Designing a minibinder for a bacterial GIY-YIG domain-containing protein

The site on this target mixes oily side chains with charged and polar ones. How can a 64-residue binder cover the first kind without stranding the second away from water? All structures and binding effects here are computed, not measured.

Target sequence: MKIGTYEFNRICNIEPEQNSGGLVSQYMPQSRYKNKNRLPLNRYGKGPFCKFRIPNCYPVSGVYAIVVGDKVKYIGECLNLSLRYNMGYGIISPRNCFKGGQETNCRVNNLVYEAASAGLKISLWFLQTGDYKAVESKLRATMEPEWNRI

Starting binder: QFVFTEEELEELLEEFRLYISHEGGYLTVRFQFEDGDEITVAFPADASYRSILKQVYYYFEDDD

Predicted complex (target, then binder):
């Protein structure tokens, strides 16, 4: 898939876990945080969230794109693609939900939850490059993907 | 790449246990969470324990 001037390779579909009824399972880790009574939720910490994983065999740096249907919704960069998705976006820690936690993880996870719950197809695309900060910055600036603006 | 406090590291390590094995030219790190969930992630074969923890902690901070 061509995104901007770059050829991105397809990694996988993003398919959140479903319950026995075929609905996206909600994941709500907030109550497991030991300091839940001392800190407020961050602005994206209320969820709901989902769980998803990609293959664990991409310990590679580059620029990724989340595609919903045929639309590029999100451009990001990583040092380790499998870590970014399987430890960052795909399983929300209790800590991430509260002030000082990783708001982007919560926000992107919830957007994936909503798109999958609406029956939309989600795919992950990747450009392996050592120049990932410059490439990401250029693509975000020129494309302004919807999920990067919120 | 970034610095985190002893307190932040301690808080991170309370959320999961990790187990490292070598597998097909990679380090395979298994993260076991308190709710019984598990994930695995490959790392480069020469990754150090410290560099793995720094990468994991990096994703607890905003990287946008």

Each mutant carries one substitution in the binder and is compared with the parent sequence, the best design so far.

1. Problem: What does D to E at position 64 do to the interaction? The binder's terminal D64 hydrogen-bonds to target Y74, rests against T104 and forms salt bridges with R107 and R140. Solution: Nothing notable; the interaction is predicted to hold. E64 only grazes T104, which suggests that those salt bridges contribute little. The parent sequence stays.

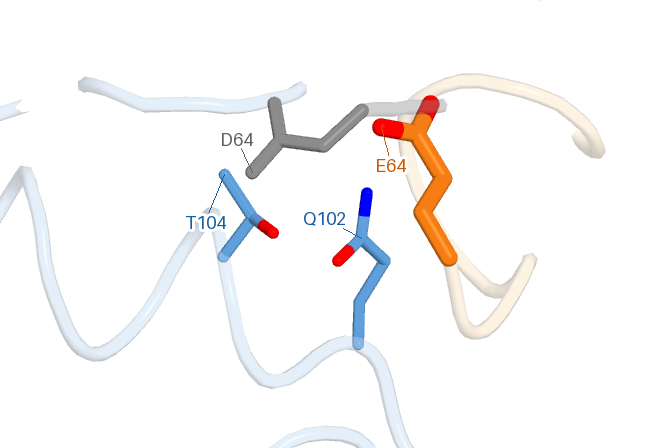
D to E at position 64 near target Q102 and T104, with the old binder overlaid on the new pose, the old side chain gray, the new one orange and target residues blue. The close-ups each come from a single predicted structure, whose polar contacts are dashed; the text follows the consensus of the predictions, so the two can differ.

2. Problem: Suppose we introduce F to L at position 43, where the binder's third strand packs against target L83. What happens to binding? Solution: Predicted binding decreases sharply, and the substitution is dropped. The mutant has no reliable modelled pose. Leucine is also hydrophobic, so the ring's size or flat shape may be what matters.

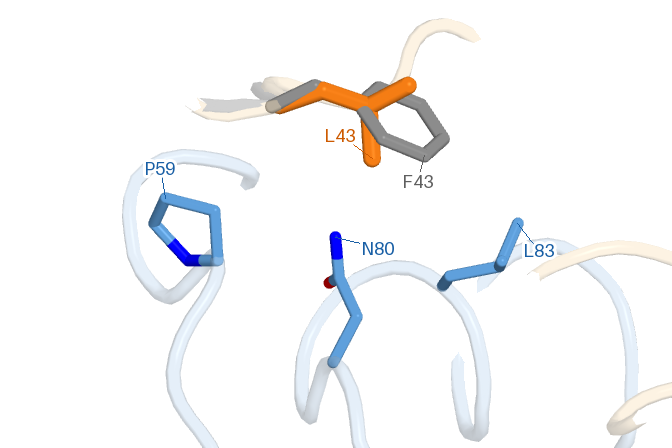
F to L at position 43, with target P59, N80 and L83.

3. Problem: True or false: F to I at position 31 would outperform the parent sequence? F31, on the binder's second strand, lies against target M87. Solution: False; it is predicted to underperform badly and is discarded. I31 still meets M87, while binder D35 loses its salt bridge to target K51. Perhaps a branched side chain supports the sheet differently from a ring.

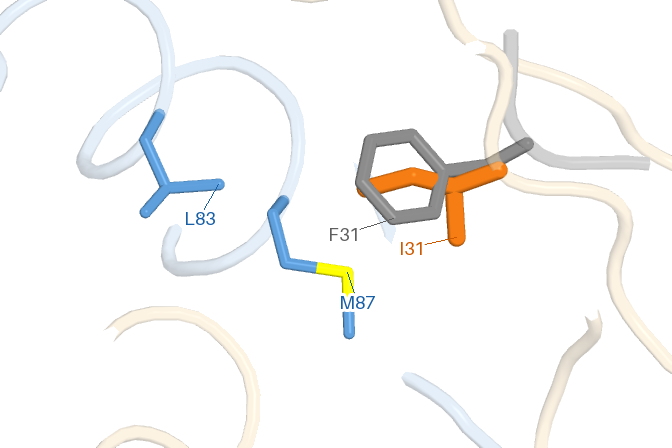
F to I at position 31, with target L83 and M87.

4. Problem: Would E to D at position 15 disrupt binding? E15, in the binder's first helix, hydrogen-bonds to target S93 and the backbone of R95. Solution: No, predicted binding looks undisturbed, and the parent sequence stands. The shorter D15 merely brushes S93 and P94, while the backbone of binder D62 gains a hydrogen bond to target Q102. The original bonds seem dispensable.

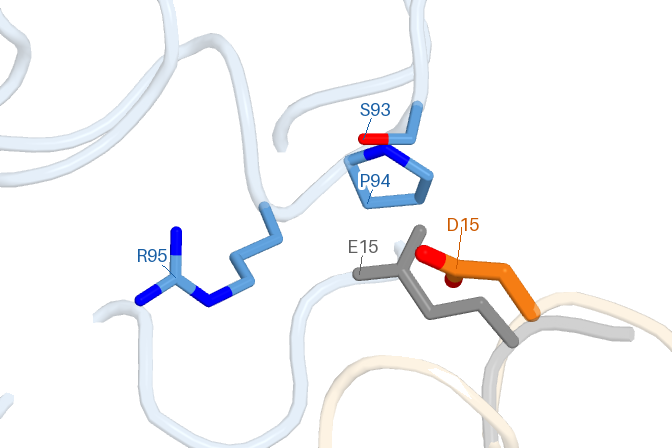
E to D at position 15, with target S93, P94 and R95.

5. Problem: What does E to N at position 38 do to the interaction? This third-strand residue hydrogen-bonds through its backbone to target R53. Solution: The modelled interaction holds, so E38 remains. N38 makes the same bond, probably because a main-chain contact does not need the side chain's charge.

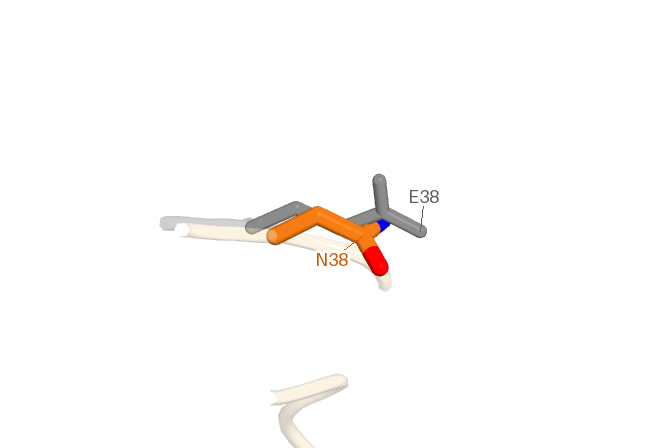
E to N at position 38, with no target residue near enough to draw.

6. Problem: Consider V to A at position 56, where the binder's second helix leans on target L83. What happens to binding? Solution: Predicted binding stays put, as does the parent sequence. A56 scarcely reaches L83 and M87, but binder F31 now packs against L83, possibly compensating. Binder D62 also gains a backbone hydrogen bond to target Q102, while binder E11 loses its bond to target Y33.

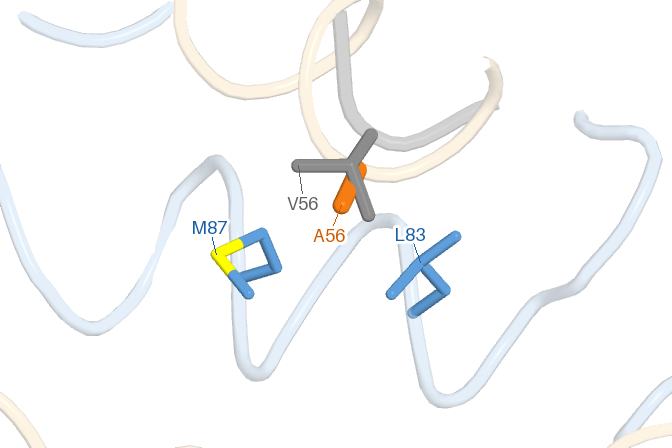
V to A at position 56, with target L83 and M87.

7. Problem: True or false: R would outperform F in binding the target at position 33? This F to R substitution replaces a second-strand ring covering target M87 and I91. Solution: False; the mutant is predicted to fare far worse and is rejected. No trustworthy pose emerges. A charge probably suits this oily patch poorly, and losing the ring may be costly in itself.

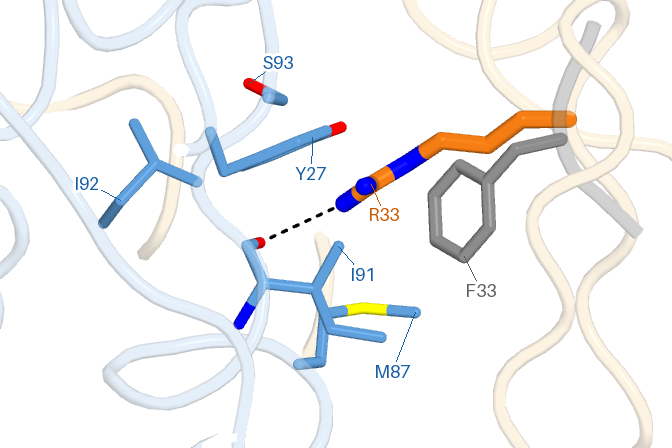
F to R at position 33, with target Y27, M87, I91, I92 and S93.

8. Problem: Would F to N at position 60 disrupt binding? F60, in the binder's second helix, contacts target M87 and S93 and shares a main-chain hydrogen bond with Q102. Solution: No, computed binding is about the same, and the parent sequence is retained. N60 trades those contacts for a hydrogen bond to target N96, and binder F16 leaves target M87. The polar gain may offset the lost packing.

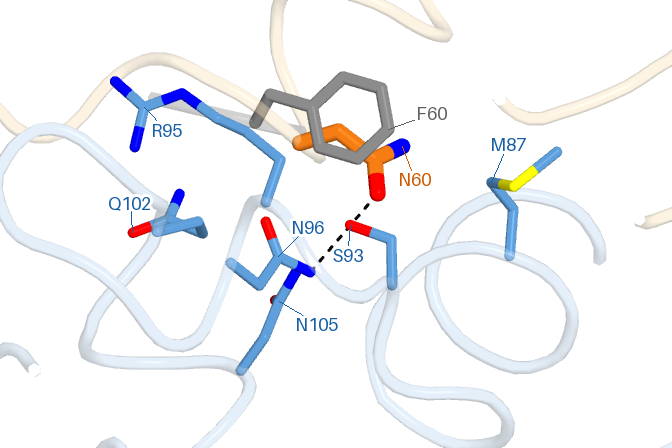
F to N at position 60, with target M87, S93, N96 and Q102.

9. Problem: What does F to Y at position 60 do to the interaction? Again, the old residue touches target M87, S93 and Q102. Solution: It tightens the predicted interaction, and this mutant becomes the parent sequence. Y60 keeps M87 and S93, adds I91, and bonds through its backbone to N96 in place of Q102, although binder E11 loses its bond to target Y33. A ring with a polar tip plausibly suits this border between oily and polar surface.

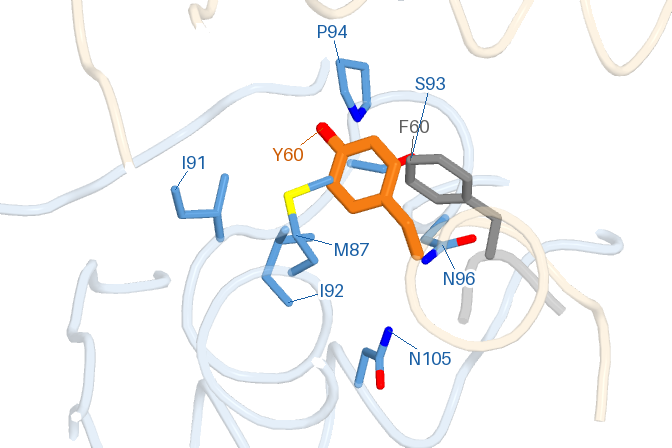
F to Y at position 60, with the old binder overlaid on the new pose, near target M87, I91, S93 and N96.

10. Problem: Suppose we introduce E to L at position 61. In the current parent sequence, this second-helix residue hydrogen-bonds to target S93 and lies along R95. What happens to binding? Solution: Predicted binding increases, and L61 joins Y60 in the new parent sequence. L61 gives up the S93 bond but still lies along R95, and the backbone of binder T40 gains a hydrogen bond to target N86. Leucine may cover arginine's hydrocarbon stem without the cost of pulling a carboxylate from water.

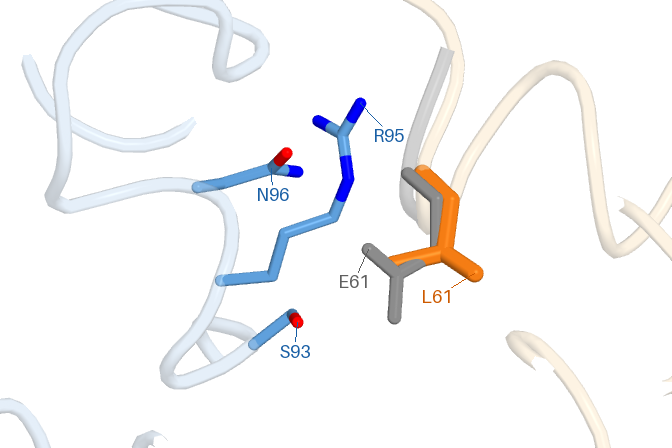
E to L at position 61, with target S93, R95 and N96.

11. Problem: True or false: I to V at position 39 would outperform the parent sequence? I39, on the third strand, nestles against target N86, M87 and I91. Solution: False; the two are predicted to tie, so I39 stays. V39 loses I91 but keeps the other two, apparently enough for this position.

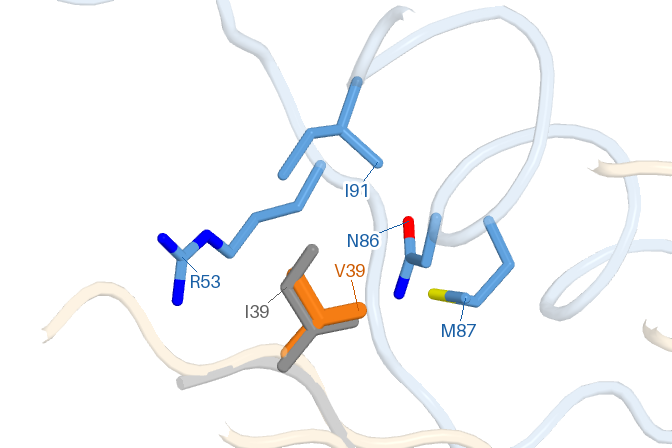
I to V at position 39, with target N86, M87 and I91.

12. Problem: Would V to I at position 41 disrupt binding? V41, further along that strand, sits against target S82 and L83. Solution: Yes, predicted binding weakens, and V41 is kept. I41 additionally reaches N86 and M87, and binder P44 meets target P59. However, binder T40 loses its bond to N86 and exchanges its earlier contacts with target N56 for a backbone hydrogen bond. The extra carbon may nudge the strand out of place: more contact need not mean a better fit.

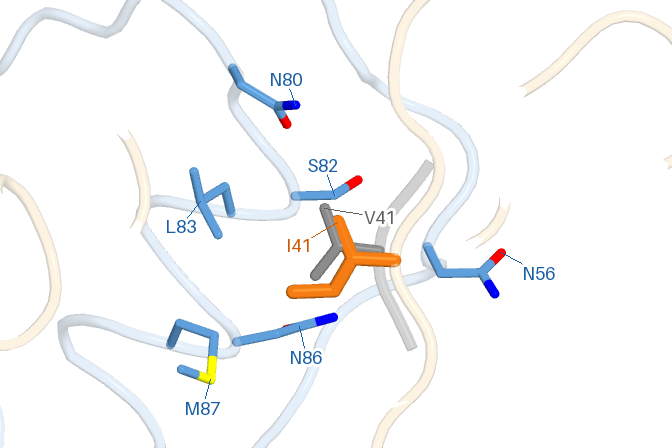
V to I at position 41, with target S82, L83, N86 and M87.

13. Problem: What does Y to V at position 59 do to the interaction? Y59, in the second helix, packs against target L83 and R84, hydrogen-bonds to the backbone of L79, and uses its own backbone to bond with N105. Solution: Little changes in predicted binding, and the parent sequence stands. V59 keeps L83 and N105 and picks up M87, though binder T40 lets go of target N86 and binder Y60 of target I91. A smaller hydrophobic group seems sufficient here.

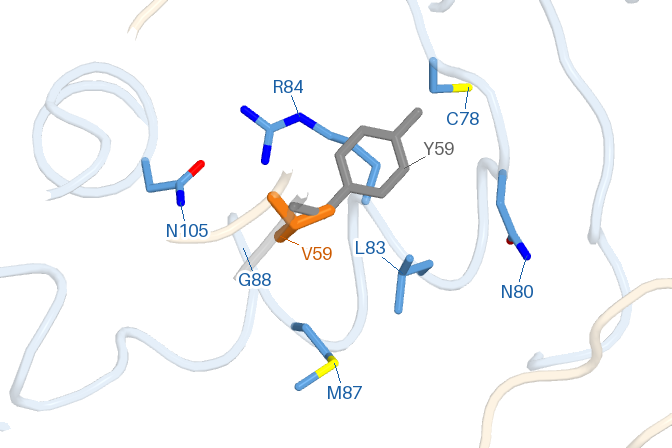
Y to V at position 59, with target L83, R84, M87 and N105.

14. Problem: Consider Y to M at position 60, where the binder touches target M87, I91 and S93 and makes a backbone bond to N96. What happens to binding? Solution: Predicted binding falls steeply, so Y60 remains. M60 retains only M87, and binder T40 loses its bond to target N86, though binder V56 gains contact with target L83. Methionine seems to supply neither a ring's broad packing nor the polar bond that asparagine offered.

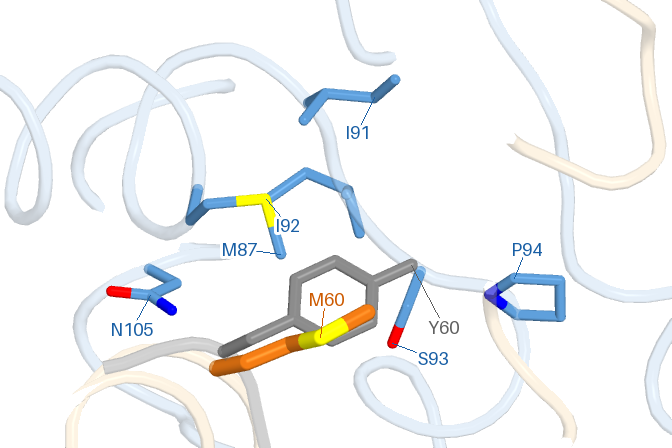
Y to M at position 60, with target M87, I91, S93 and N105.

15. Problem: True or false: F to A at position 33, where the ring covers target M87 and I91, would outperform the parent sequence? Solution: False; it is predicted to underperform by a wide margin and is set aside. A33 hardly reaches I91. Binder E11 and D37 lose their salt bridges to target R95 and R53, respectively, and binder T40 loses a bond to target N56. Taken with the arginine mutant, this suggests that the patch needs hydrophobic bulk.

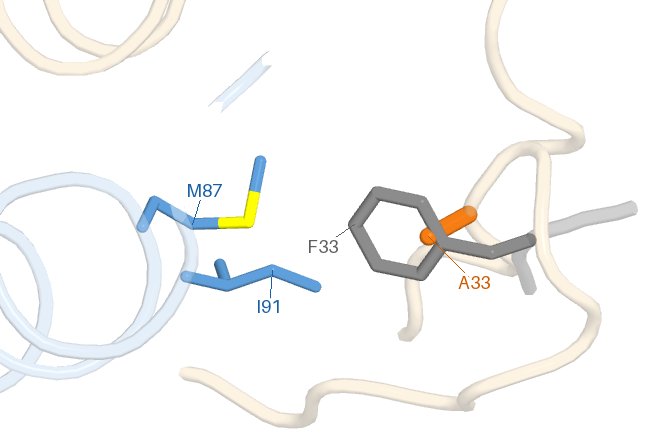
F to A at position 33, with target M87 and I91.

16. Problem: Would F to W at position 31, which rests on target M87, disrupt binding? Solution: Yes, modelled binding is severely disrupted, and F31 stays. W31 still touches M87, while binder T40 loses its bond to target N86. The contacts hardly explain so large a drop, but since isoleucine also fares badly, the space may fit phenylalanine closely.

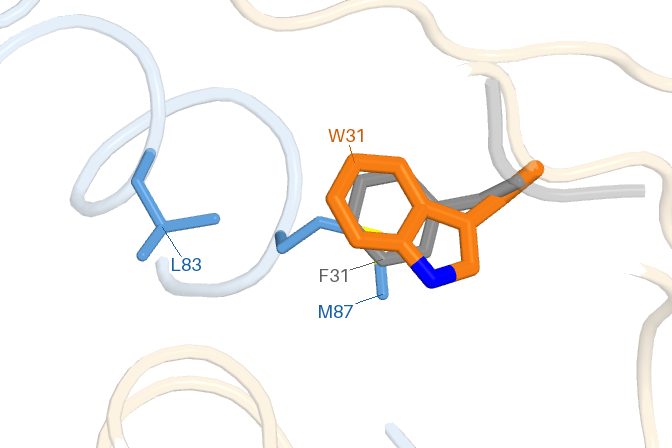
F to W at position 31, with target L83 and M87.

17. Problem: What does E to Y at position 15 do to the interaction? E15 now hydrogen-bonds to target S93 and touches P94. Solution: The interaction is predicted to hold, and E15 is retained. Y15 keeps only the P94 contact, and binder Y60 slips off target I91. As with aspartate, the result suggests a tolerant position.

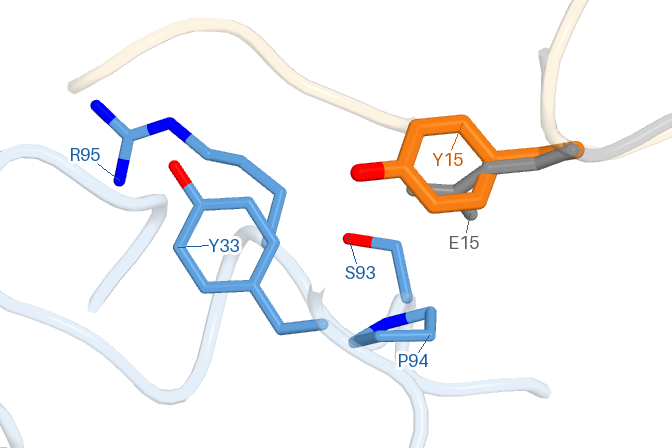
E to Y at position 15, with target Y33, S93, P94 and R95.

The best design carries F to Y at position 60 and E to L at position 61. It is predicted to bind far better than the start, with a confidently modelled interface.

Final binder: QFVFTEEELEELLEEFRLYISHEGGYLTVRFQFEDGDEITVAFPADASYRSILKQVYYYYLDDD

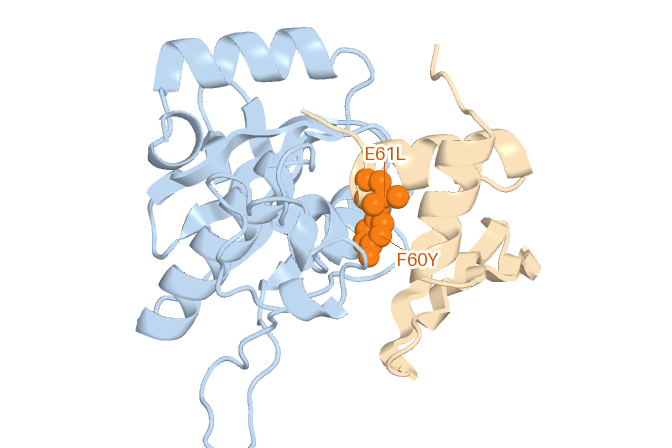
The final complex, with the target pale blue, the binder pale orange and the side chains that differ from the start as orange spheres.

What does this target want from a binder? The predictions favor well-fitted cover for its hydrophobic L83, M87 and I91: phenylalanine at binder positions 31, 33 and 43, and valine rather than isoleucine at 41. They favor tyrosine at binder position 60, where that patch meets target S93 and N96, and leucine at 61, along target R95.

The binder's third strand also makes backbone hydrogen bonds to the target, and binder D35 and D37 pair with target K51, although those acids are untested. Binder positions 15, 38, 39, 56, 59 and 64 tolerate the substitutions tried without predicted gain. The predictions argue against resizing the three phenylalanines, placing arginine at 33, crowding 41 or putting methionine at 60.